Side-chain replacements in a nanobody against a DUF305 domain-containing protein

The target, a DUF305 domain-containing protein from Pseudomonadota: MSDVNYMRAMIPHHSIAVLTSIQAHIRDPRVRELADDSIEAQVREIAQMKRLIAELEQNPPPQLHPTCLHGCALNQLNGLRSGT

The starting nanobody: QVQLQESGGGLVQAGGSLRLSCAASGSISSIYVDGWYRQAPGKEREFVAGILDDGTTHYADSVKGRFTISRDNAKNTVYLQMNSLKPEDTAVYYCAVIDLLGRLQRRSPLSAYVYWGQGTQVTVSS

In silico complex, binder last:
């Protein structure tokens, strides 16, 4: 499940960045606001990734490489429709 | 509102050990990060160690192998075990809690996400 593995690898990197960035000594209020906005975005991404991991582990996606989107029959996924 | 009570600092000889504690009270979201930071005289505050709510830990290179962060979720207490202390470890140590989930649902200043302790002095004599 590469989607889960990607997010599991990204969460520690975001967490380290947050942990190290909150100590920054920034004097200019405009720069302080930009730094805070960046940290907030990373915190939001951590929460999103944790939620998605939980959802995907409950309902794993198909492991096949489908060649079509919604509306395809399973026998069309047998590769003939994509011509590949 | 989160309140942090730090303890365990003091004076110790080089090579010695100390254990810092940081007890948190109040409301914390289901997703949070705890960290230890330190500030030596004349230097900027630096990251020492952090622990996520799933138990994953991170350390500054300068303390890897000597310091261990841990958390007792039942007591809402974070510990920093400091072994093989060096004079360079002399600093005021601060505990911080970052409330990741409880603040993400609306835009807020970073100060509303991060709670700091008052600091505890660690002095390592040679």
């Amino acid at each position: 499940m590469s989607d889960v593995n990607y997010m599991r690898a990204m969460i520690p990197h975001h967490s380290i960045a947050v942990l190290t960035s909150i100590q920054a000594h920034i004097r200019d209020p405009r720069v302080r606001e930009l730094a805070d906005d960046s940290i907030e975005a990373q915190v939001r991404e951590i929460a999103q990734m944790k939620r998605l991991i939980a959802e995907l582990e409950q309902n794993p996606p198909p492991q096949l490489h489908p060649t079509c989107l919604h509306g395809c029959a399973l026998n069309q996924l047998n590769g003939l429709r994509s011509g590949t | 509102q989160v309140q942090l009570q730090e303890s365990g600092g003091g004076l110790v000889q080089a090579g010695g050990s100390l254990r810092l504690s940081c007890a948190a009270s109040g409301s914390i979201s289901s997703i949070y990060v705890d960290g230890w930071y330190r500030q030596a005289p004349g230097k900027e505050r630096e990251f020492v160690a952090g622990i996520l709510d799933d138990g994953t830990t991170h350390y500054a290179d300068s303390v890897k192998g000597r310091f261990t962060i841990s958390r007792d979720n039942a007591k809402n207490t974070v510990y920093l075990q400091m072994n093989s202390l060096k004079p360079e470890d002399t600093a005021v140590y601060y505990c911080a809690v970052i409330d990741l989930l409880g603040r993400l649902q609306r835009r807020s200043p970073l100060s509303a996400y991060v709670y700091w302790g008052q600091g505890t002095q660690v002095t390592v004599s040679s």

The site was helical. It offered the target's hydrophobic Ile16, Leu19, Ile22, Ile39, Val43 and Ile46 alongside polar Ser15 and Gln23 and charged Asp36, Glu40 and Lys50. Initially the nanobody's Val33, Tyr37, Phe47 and Ile98 gathered around target Leu19, CDR2 reached target Ser15, Ile16 and Lys50, and CDR3 covered target Ile22, Ile39 and Val43. Nanobody residues are numbered sequentially, not by an antibody scheme.

All structures and binding outcomes described here were computed rather than measured. Each mutant was built on the best design so far and compared with it, and replacements always refer to the nanobody.

Leu52Trp left predicted affinity about the same and was not kept. Leucine at this CDR2 position had rested on target Ser15, and the larger indole also reached target Ile46. Binder Asp54 gained a salt bridge to target Lys50, while binder Trp116 lost target Ile22, so gains and losses may have offset each other.

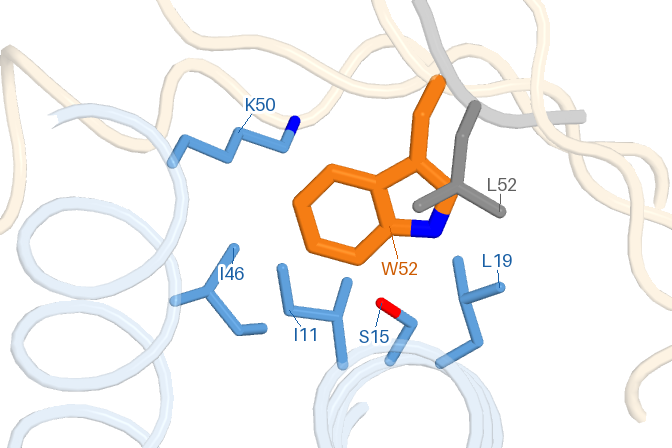
Leu52Trp near target Ser15, Ile46 and Lys50, with the old side chain gray, the new one orange and target residues blue. Only one of the repeated predictions is pictured each time, with dashes for its possible hydrogen bonds; some don't hold up in repeat predictions, and the text doesn't count them.

Leu110Val, in CDR3, was predicted to be tolerated but brought no advantage, so leucine stayed. The shorter valine held on to target Ile39 and exchanged target Ile22 for Asp36. Either aliphatic side chain apparently sufficed.

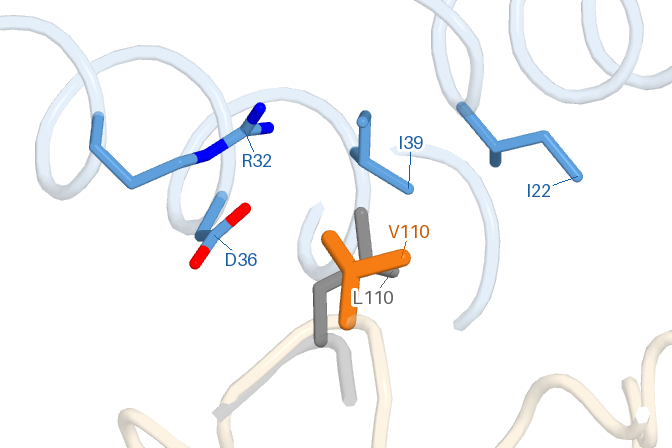
Leu110Val with target Ile22, Asp36 and Ile39.

Gly50Phe/His58Tyr/Arg107Tyr made no clear difference to predicted binding and was set aside. In the nanobody, Gly50 had grazed target Leu19, His58 had lain against target Ile16, and Arg107 had paired with target Asp37. The mutant could not be placed reliably, which made the tie weak evidence that these aromatic rings fitted.

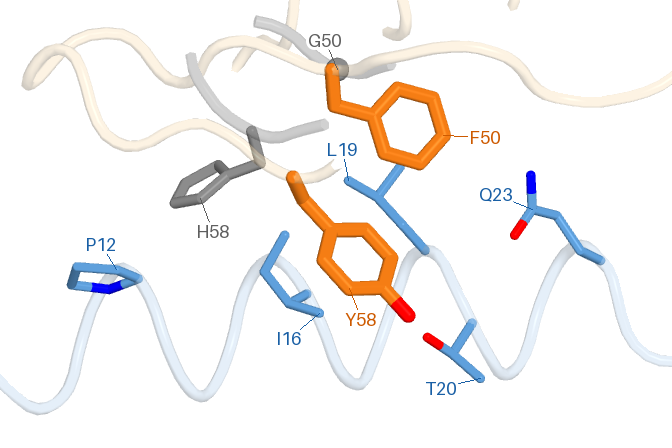
His58Tyr and Gly50Phe near target Ile16, Leu19 and Thr20.

Ile31Leu/His58Phe was predicted to improve binding and became the best design so far. In CDR1, Leu31 leaned on target Lys50 as isoleucine had. In CDR2, histidine had covered only target Ile16, whereas Phe58 spread across Pro12, Ser15, Ile16 and Leu19. A nonpolar ring suited this largely hydrophobic patch and was the likelier contributor, although the two replacements were not separated. Nearby, binder Leu52 lost its contact with target Ser15.

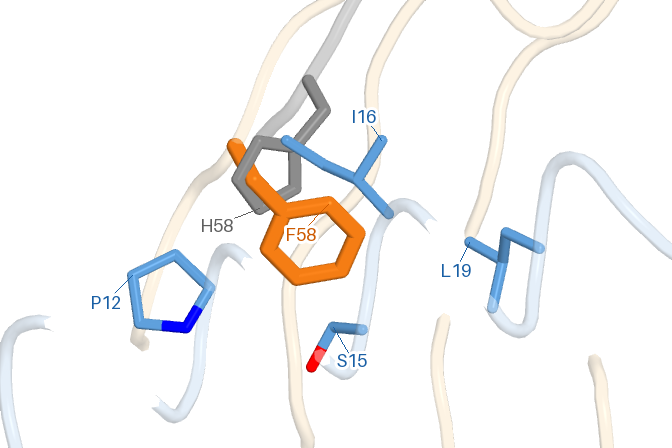
His58Phe with target Pro12, Ser15, Ile16 and Leu19.

With Leu31Val/Asp53Ala, predicted affinity fell sharply, and the pair was discarded. Both original residues had met target Lys50, leucine through packing and CDR2 Asp53 through a salt bridge. Shortening one and removing the other's charge may have loosened that edge of the interface, but there was no dependable model of the complex to confirm it.

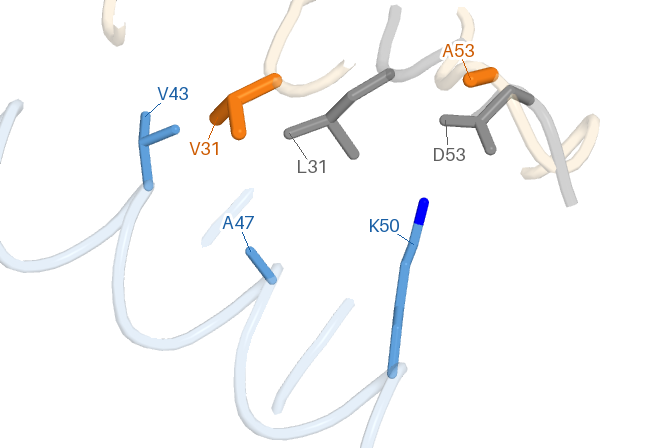
Leu31Val and Asp53Ala near target Val43, Ala47 and Lys50.

Leu31Trp/Phe58Arg was predicted to be highly damaging and went no further. It put a bulky indole where leucine had touched target Lys50, and a positive charge where phenylalanine had covered the patch around target Ile16. Crowding or the cost of burying a charge could have been responsible, though the mutant's position on the target was uncertain.

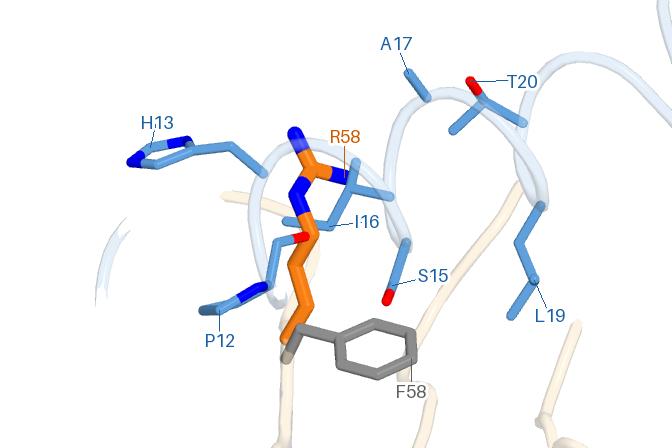
Phe58Arg near target Pro12, Ile16 and Leu19, with the mutant laid onto the earlier design's pose.

Predicted affinity was much lower for Leu31Thr/Gly50Ala, which was also dropped. Threonine offered less hydrocarbon to the aliphatic stem of target Lys50, and alanine added a methyl where the nanobody's CDR2 glycine had just brushed target Leu19. No trustworthy binding mode emerged, and neither replacement could be singled out.

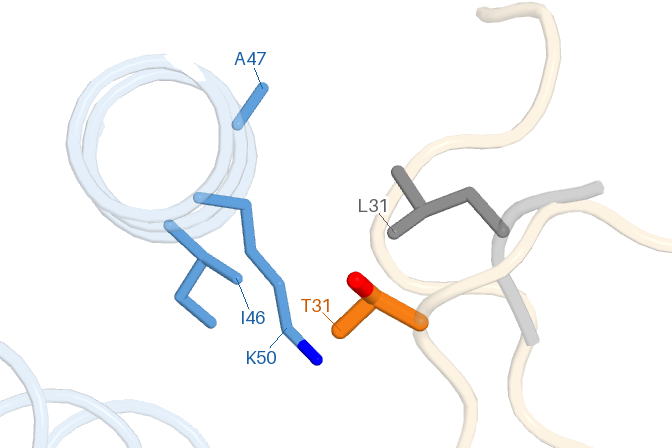
Leu31Thr near target Ile46, Ala47 and Lys50.

Asp53Gln/Thr56Ile was predicted to impair binding severely and was not adopted. Glutamine could not supply the negative charge that had paired with target Lys50, and isoleucine removed the hydroxyl from a CDR2 residue lying on target Pro12. The placement was again unreliable. The result fitted a role for the Asp53 charge in this design without isolating it.

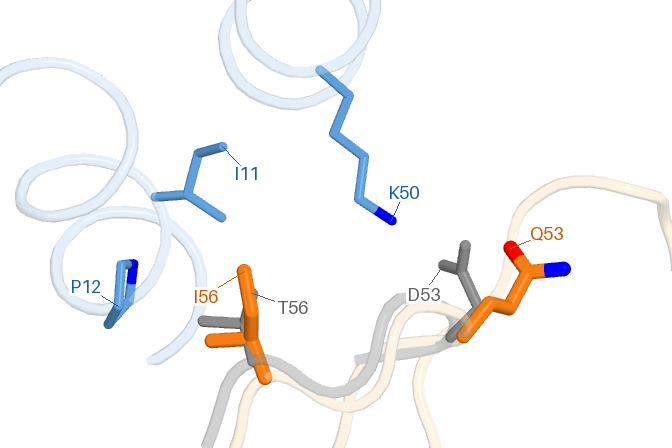
Thr56Ile and Asp53Gln near target Ile11, Pro12 and Lys50.

Leu52Trp was then made in the design carrying Leu31 and Phe58. Predicted affinity rose greatly, and this mutant became the best design so far. Leucine had by now been lying against target Ile46 and Lys50. Tryptophan packed on target Ile46 and Ser15 and hydrogen-bonded to the serine, as suits a broad ring with its own NH donor.

The surroundings adjusted too. Binder Asp54 took over the salt bridge to target Lys50 from Asp53, and binder Leu31 left that lysine. In CDR3, Arg103 paired with target Glu40, and Leu110 gained a backbone hydrogen bond to target Asp36. Since the same replacement had earlier been neutral, its value evidently depended on context, perhaps on Phe58 sharing the surface around target Ser15.

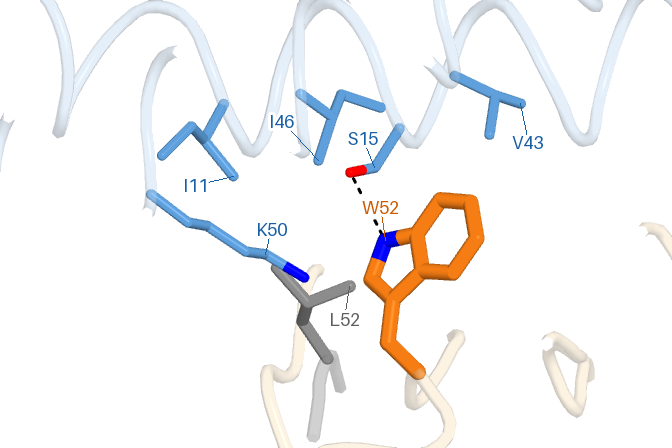
Leu52Trp with target Ser15, Ile46 and Lys50.

The modelled interface deteriorated markedly with Trp52Leu/Phe58His/Arg103Leu, and all three original residues were retained. Leu52 touched target Pro12 and Ser15 but lacked the hydrogen bond and the reach to Ile46, and His58 covered only target Ile16. Arg103 had formed salt bridges with target Glu33 and Glu40, which leucine could not replace. The losses in both loops probably added up.

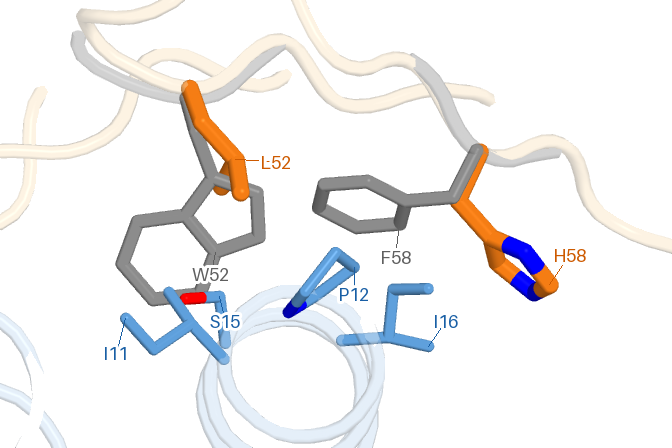
Phe58His and Trp52Leu near target Pro12, Ser15 and Ile16, with the old binder laid onto the new pose.

Trp52Leu/Ile98Val/Arg107Lys lowered predicted affinity and was rejected. The nanobody shifted on the target, leaving Leu52 only glancing contacts where tryptophan had been anchored. In CDR3, Val98 met target Leu19 in place of Ile22, and Lys107 formed a salt bridge with target Glu40 while Arg103 lost its own. The missing indole was a plausible cause, though not the only one.

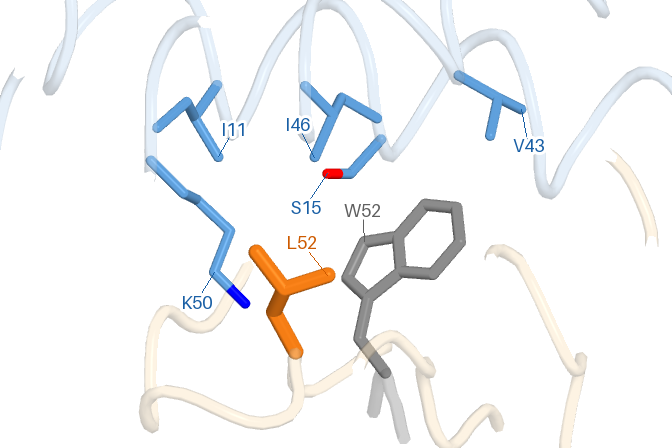
Trp52Leu near target Ser15, Ile46 and Lys50.

Thr56Ser was predicted to be tolerated, with no gain, and threonine remained. It had only skimmed target Ile11 and Lys50, and serine still skimmed the lysine. A methyl group so loosely engaged presumably had little to contribute.

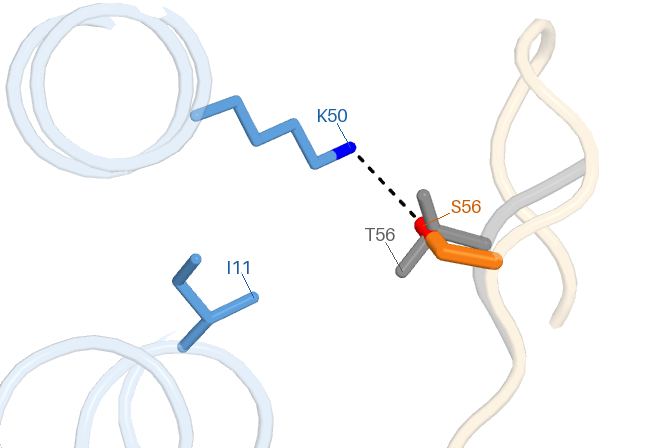
Thr56Ser with target Ile11 and Lys50.

Leu104Pro/Arg106Ala/Ser108Thr was predicted to be advantageous and became the best design so far. Leu104 had packed on target Glu40, the other two residues had no persistent contact, and none of the three new CDR3 side chains engaged the target steadily. Binder Leu110 did gain packing against target Asp36. Proline may have restrained the loop in a useful shape, but the contacts did not explain the result or assign it to any one replacement.

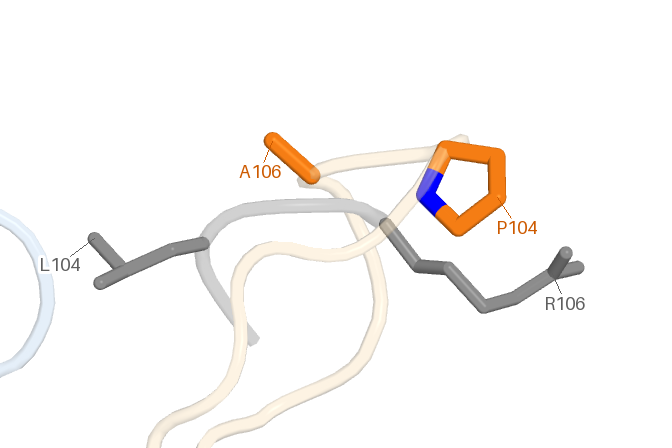
Leu104Pro and Arg106Ala, with the old binder laid onto the new pose and no target residue close enough to be drawn.

For Arg103Leu alone, predicted affinity was lower, so arginine was kept. Leucine found hydrophobic packing on target Val43 but gave up the salt bridge with target Glu40. This single replacement suggested that the charge pair was worth more here than the added nonpolar contact.

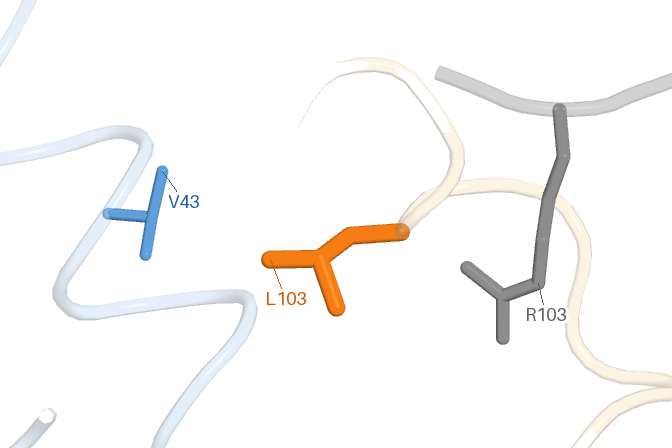
Arg103Leu with target Val43, the old binder laid onto the new pose.

Arg107Lys left the modelled interface essentially unchanged and was not carried forward. Neither side chain made lasting contact with the target in this design, and the positive charge was preserved, so little effect was to be expected.

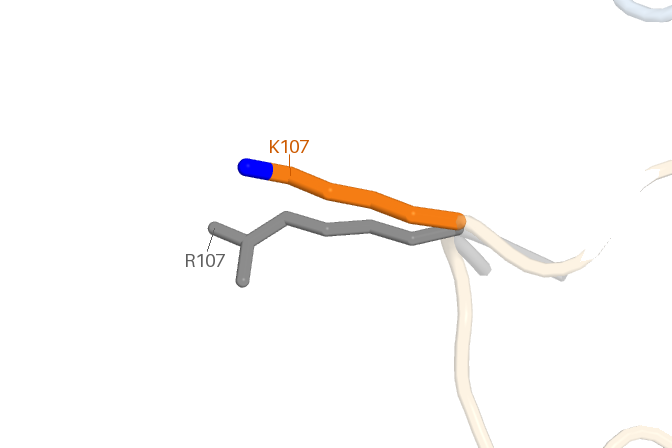
Arg107Lys, with no target residue close enough to be drawn.

Tyr59Ala/Leu110Tyr was predicted to impair binding and was abandoned. Position 59 in CDR2 lay only lightly against target Ile16 before and after. Tyr110 preserved the backbone hydrogen bond to target Asp36 and the packing on Asp36 and Ile39, but traded Ile22 for Glu40, and binder Arg103 lost its salt bridge to that glutamate. Since valine had earlier given up target Ile22 harmlessly, disturbance of the salt bridge was the likelier explanation, though a cost from Tyr59Ala could not be excluded.

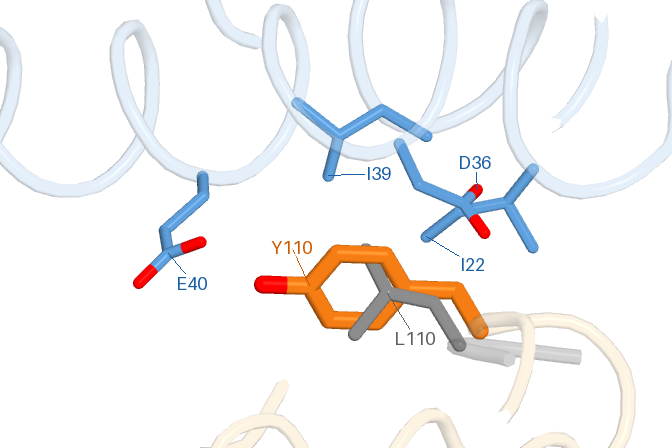
Leu110Tyr with target Ile22, Asp36, Ile39 and Glu40.

Predicted affinity fell steeply with Asp34Gln/Phe58His/Leu100Phe, leaving the best design so far in place. In CDR1, Gln34 lost the aspartate's faint touch on target Leu19. His58 reached the same residues as phenylalanine, though with a more polar ring, and CDR3 Phe100 added target Val18 to Val43. Elsewhere, binder Tyr37 stopped packing on target Leu19, and hydrogen bonds from binder Arg45 to target Gln23 and from the Leu110 backbone to target Asp36 disappeared. These scattered losses suggested a poorer overall fit that no single replacement could be shown to cause.

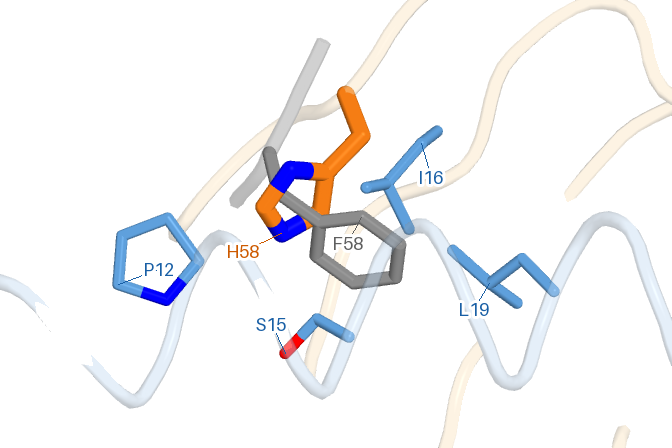
Phe58His with target Pro12, Ser15, Ile16 and Leu19.

The best design overall carried Ile31Leu/Leu52Trp/His58Phe/Leu104Pro/Arg106Ala/Ser108Thr. Its predicted affinity was far higher than that of the starting nanobody, and its interface was modelled with confidence.

The final sequence: QVQLQESGGGLVQAGGSLRLSCAASGSISSLYVDGWYRQAPGKEREFVAGIWDDGTTFYADSVKGRFTISRDNAKNTVYLQMNSLKPEDTAVYYCAVIDLLGRPQARTPLSAYVYWGQGTQVTVSS

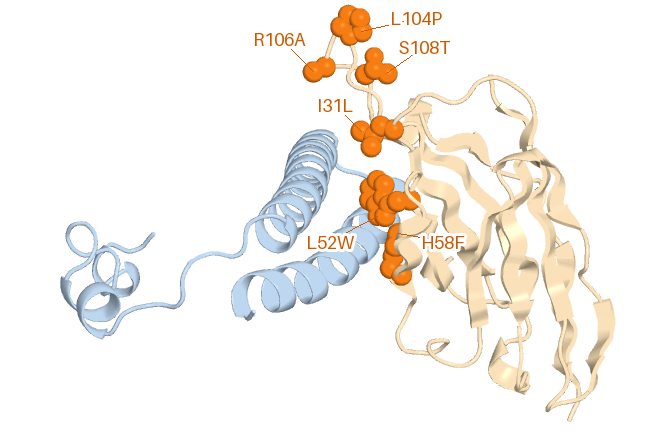
The whole final complex, with the target pale blue, the binder pale orange and side chains that differ from the start as orange spheres.

Taken together, the predictions favored a hydrophobic center with well-placed polar partners around it. The nanobody's Val33, Tyr37, Phe47, Ile98 and Val114 covered target Leu19 and Ile22, while Tyr37 hydrogen-bonded to the backbone of target Leu19 and Arg45 to target Gln23. These contacts were present in the final model, though mostly untested by replacement. The stronger evidence favored two CDR2 aromatics together: phenylalanine at 58 over target Pro12, Ser15, Ile16 and Leu19, and tryptophan at 52, spanning target Ser15 and Ile46 and hydrogen-bonding to the serine.

Around this center, the models favored arginine at binder position 103 opposite target Glu40, an acidic CDR2 residue opposite target Lys50 (finally Asp54), and modest aliphatic side chains at binder positions 100 and 110 against target Val43 and Ile39. Conservative replacements at binder positions 56 and 107 mattered little. The clearest thing to avoid was trading the Arg103 charge for hydrophobic packing. Combinations that took the aromatics out of positions 52 or 58, neutralized Asp53 while it held target Lys50, replaced Leu31, or added bulk at 100 or 110 were also predicted to bind less well, although the share of each replacement remained unresolved.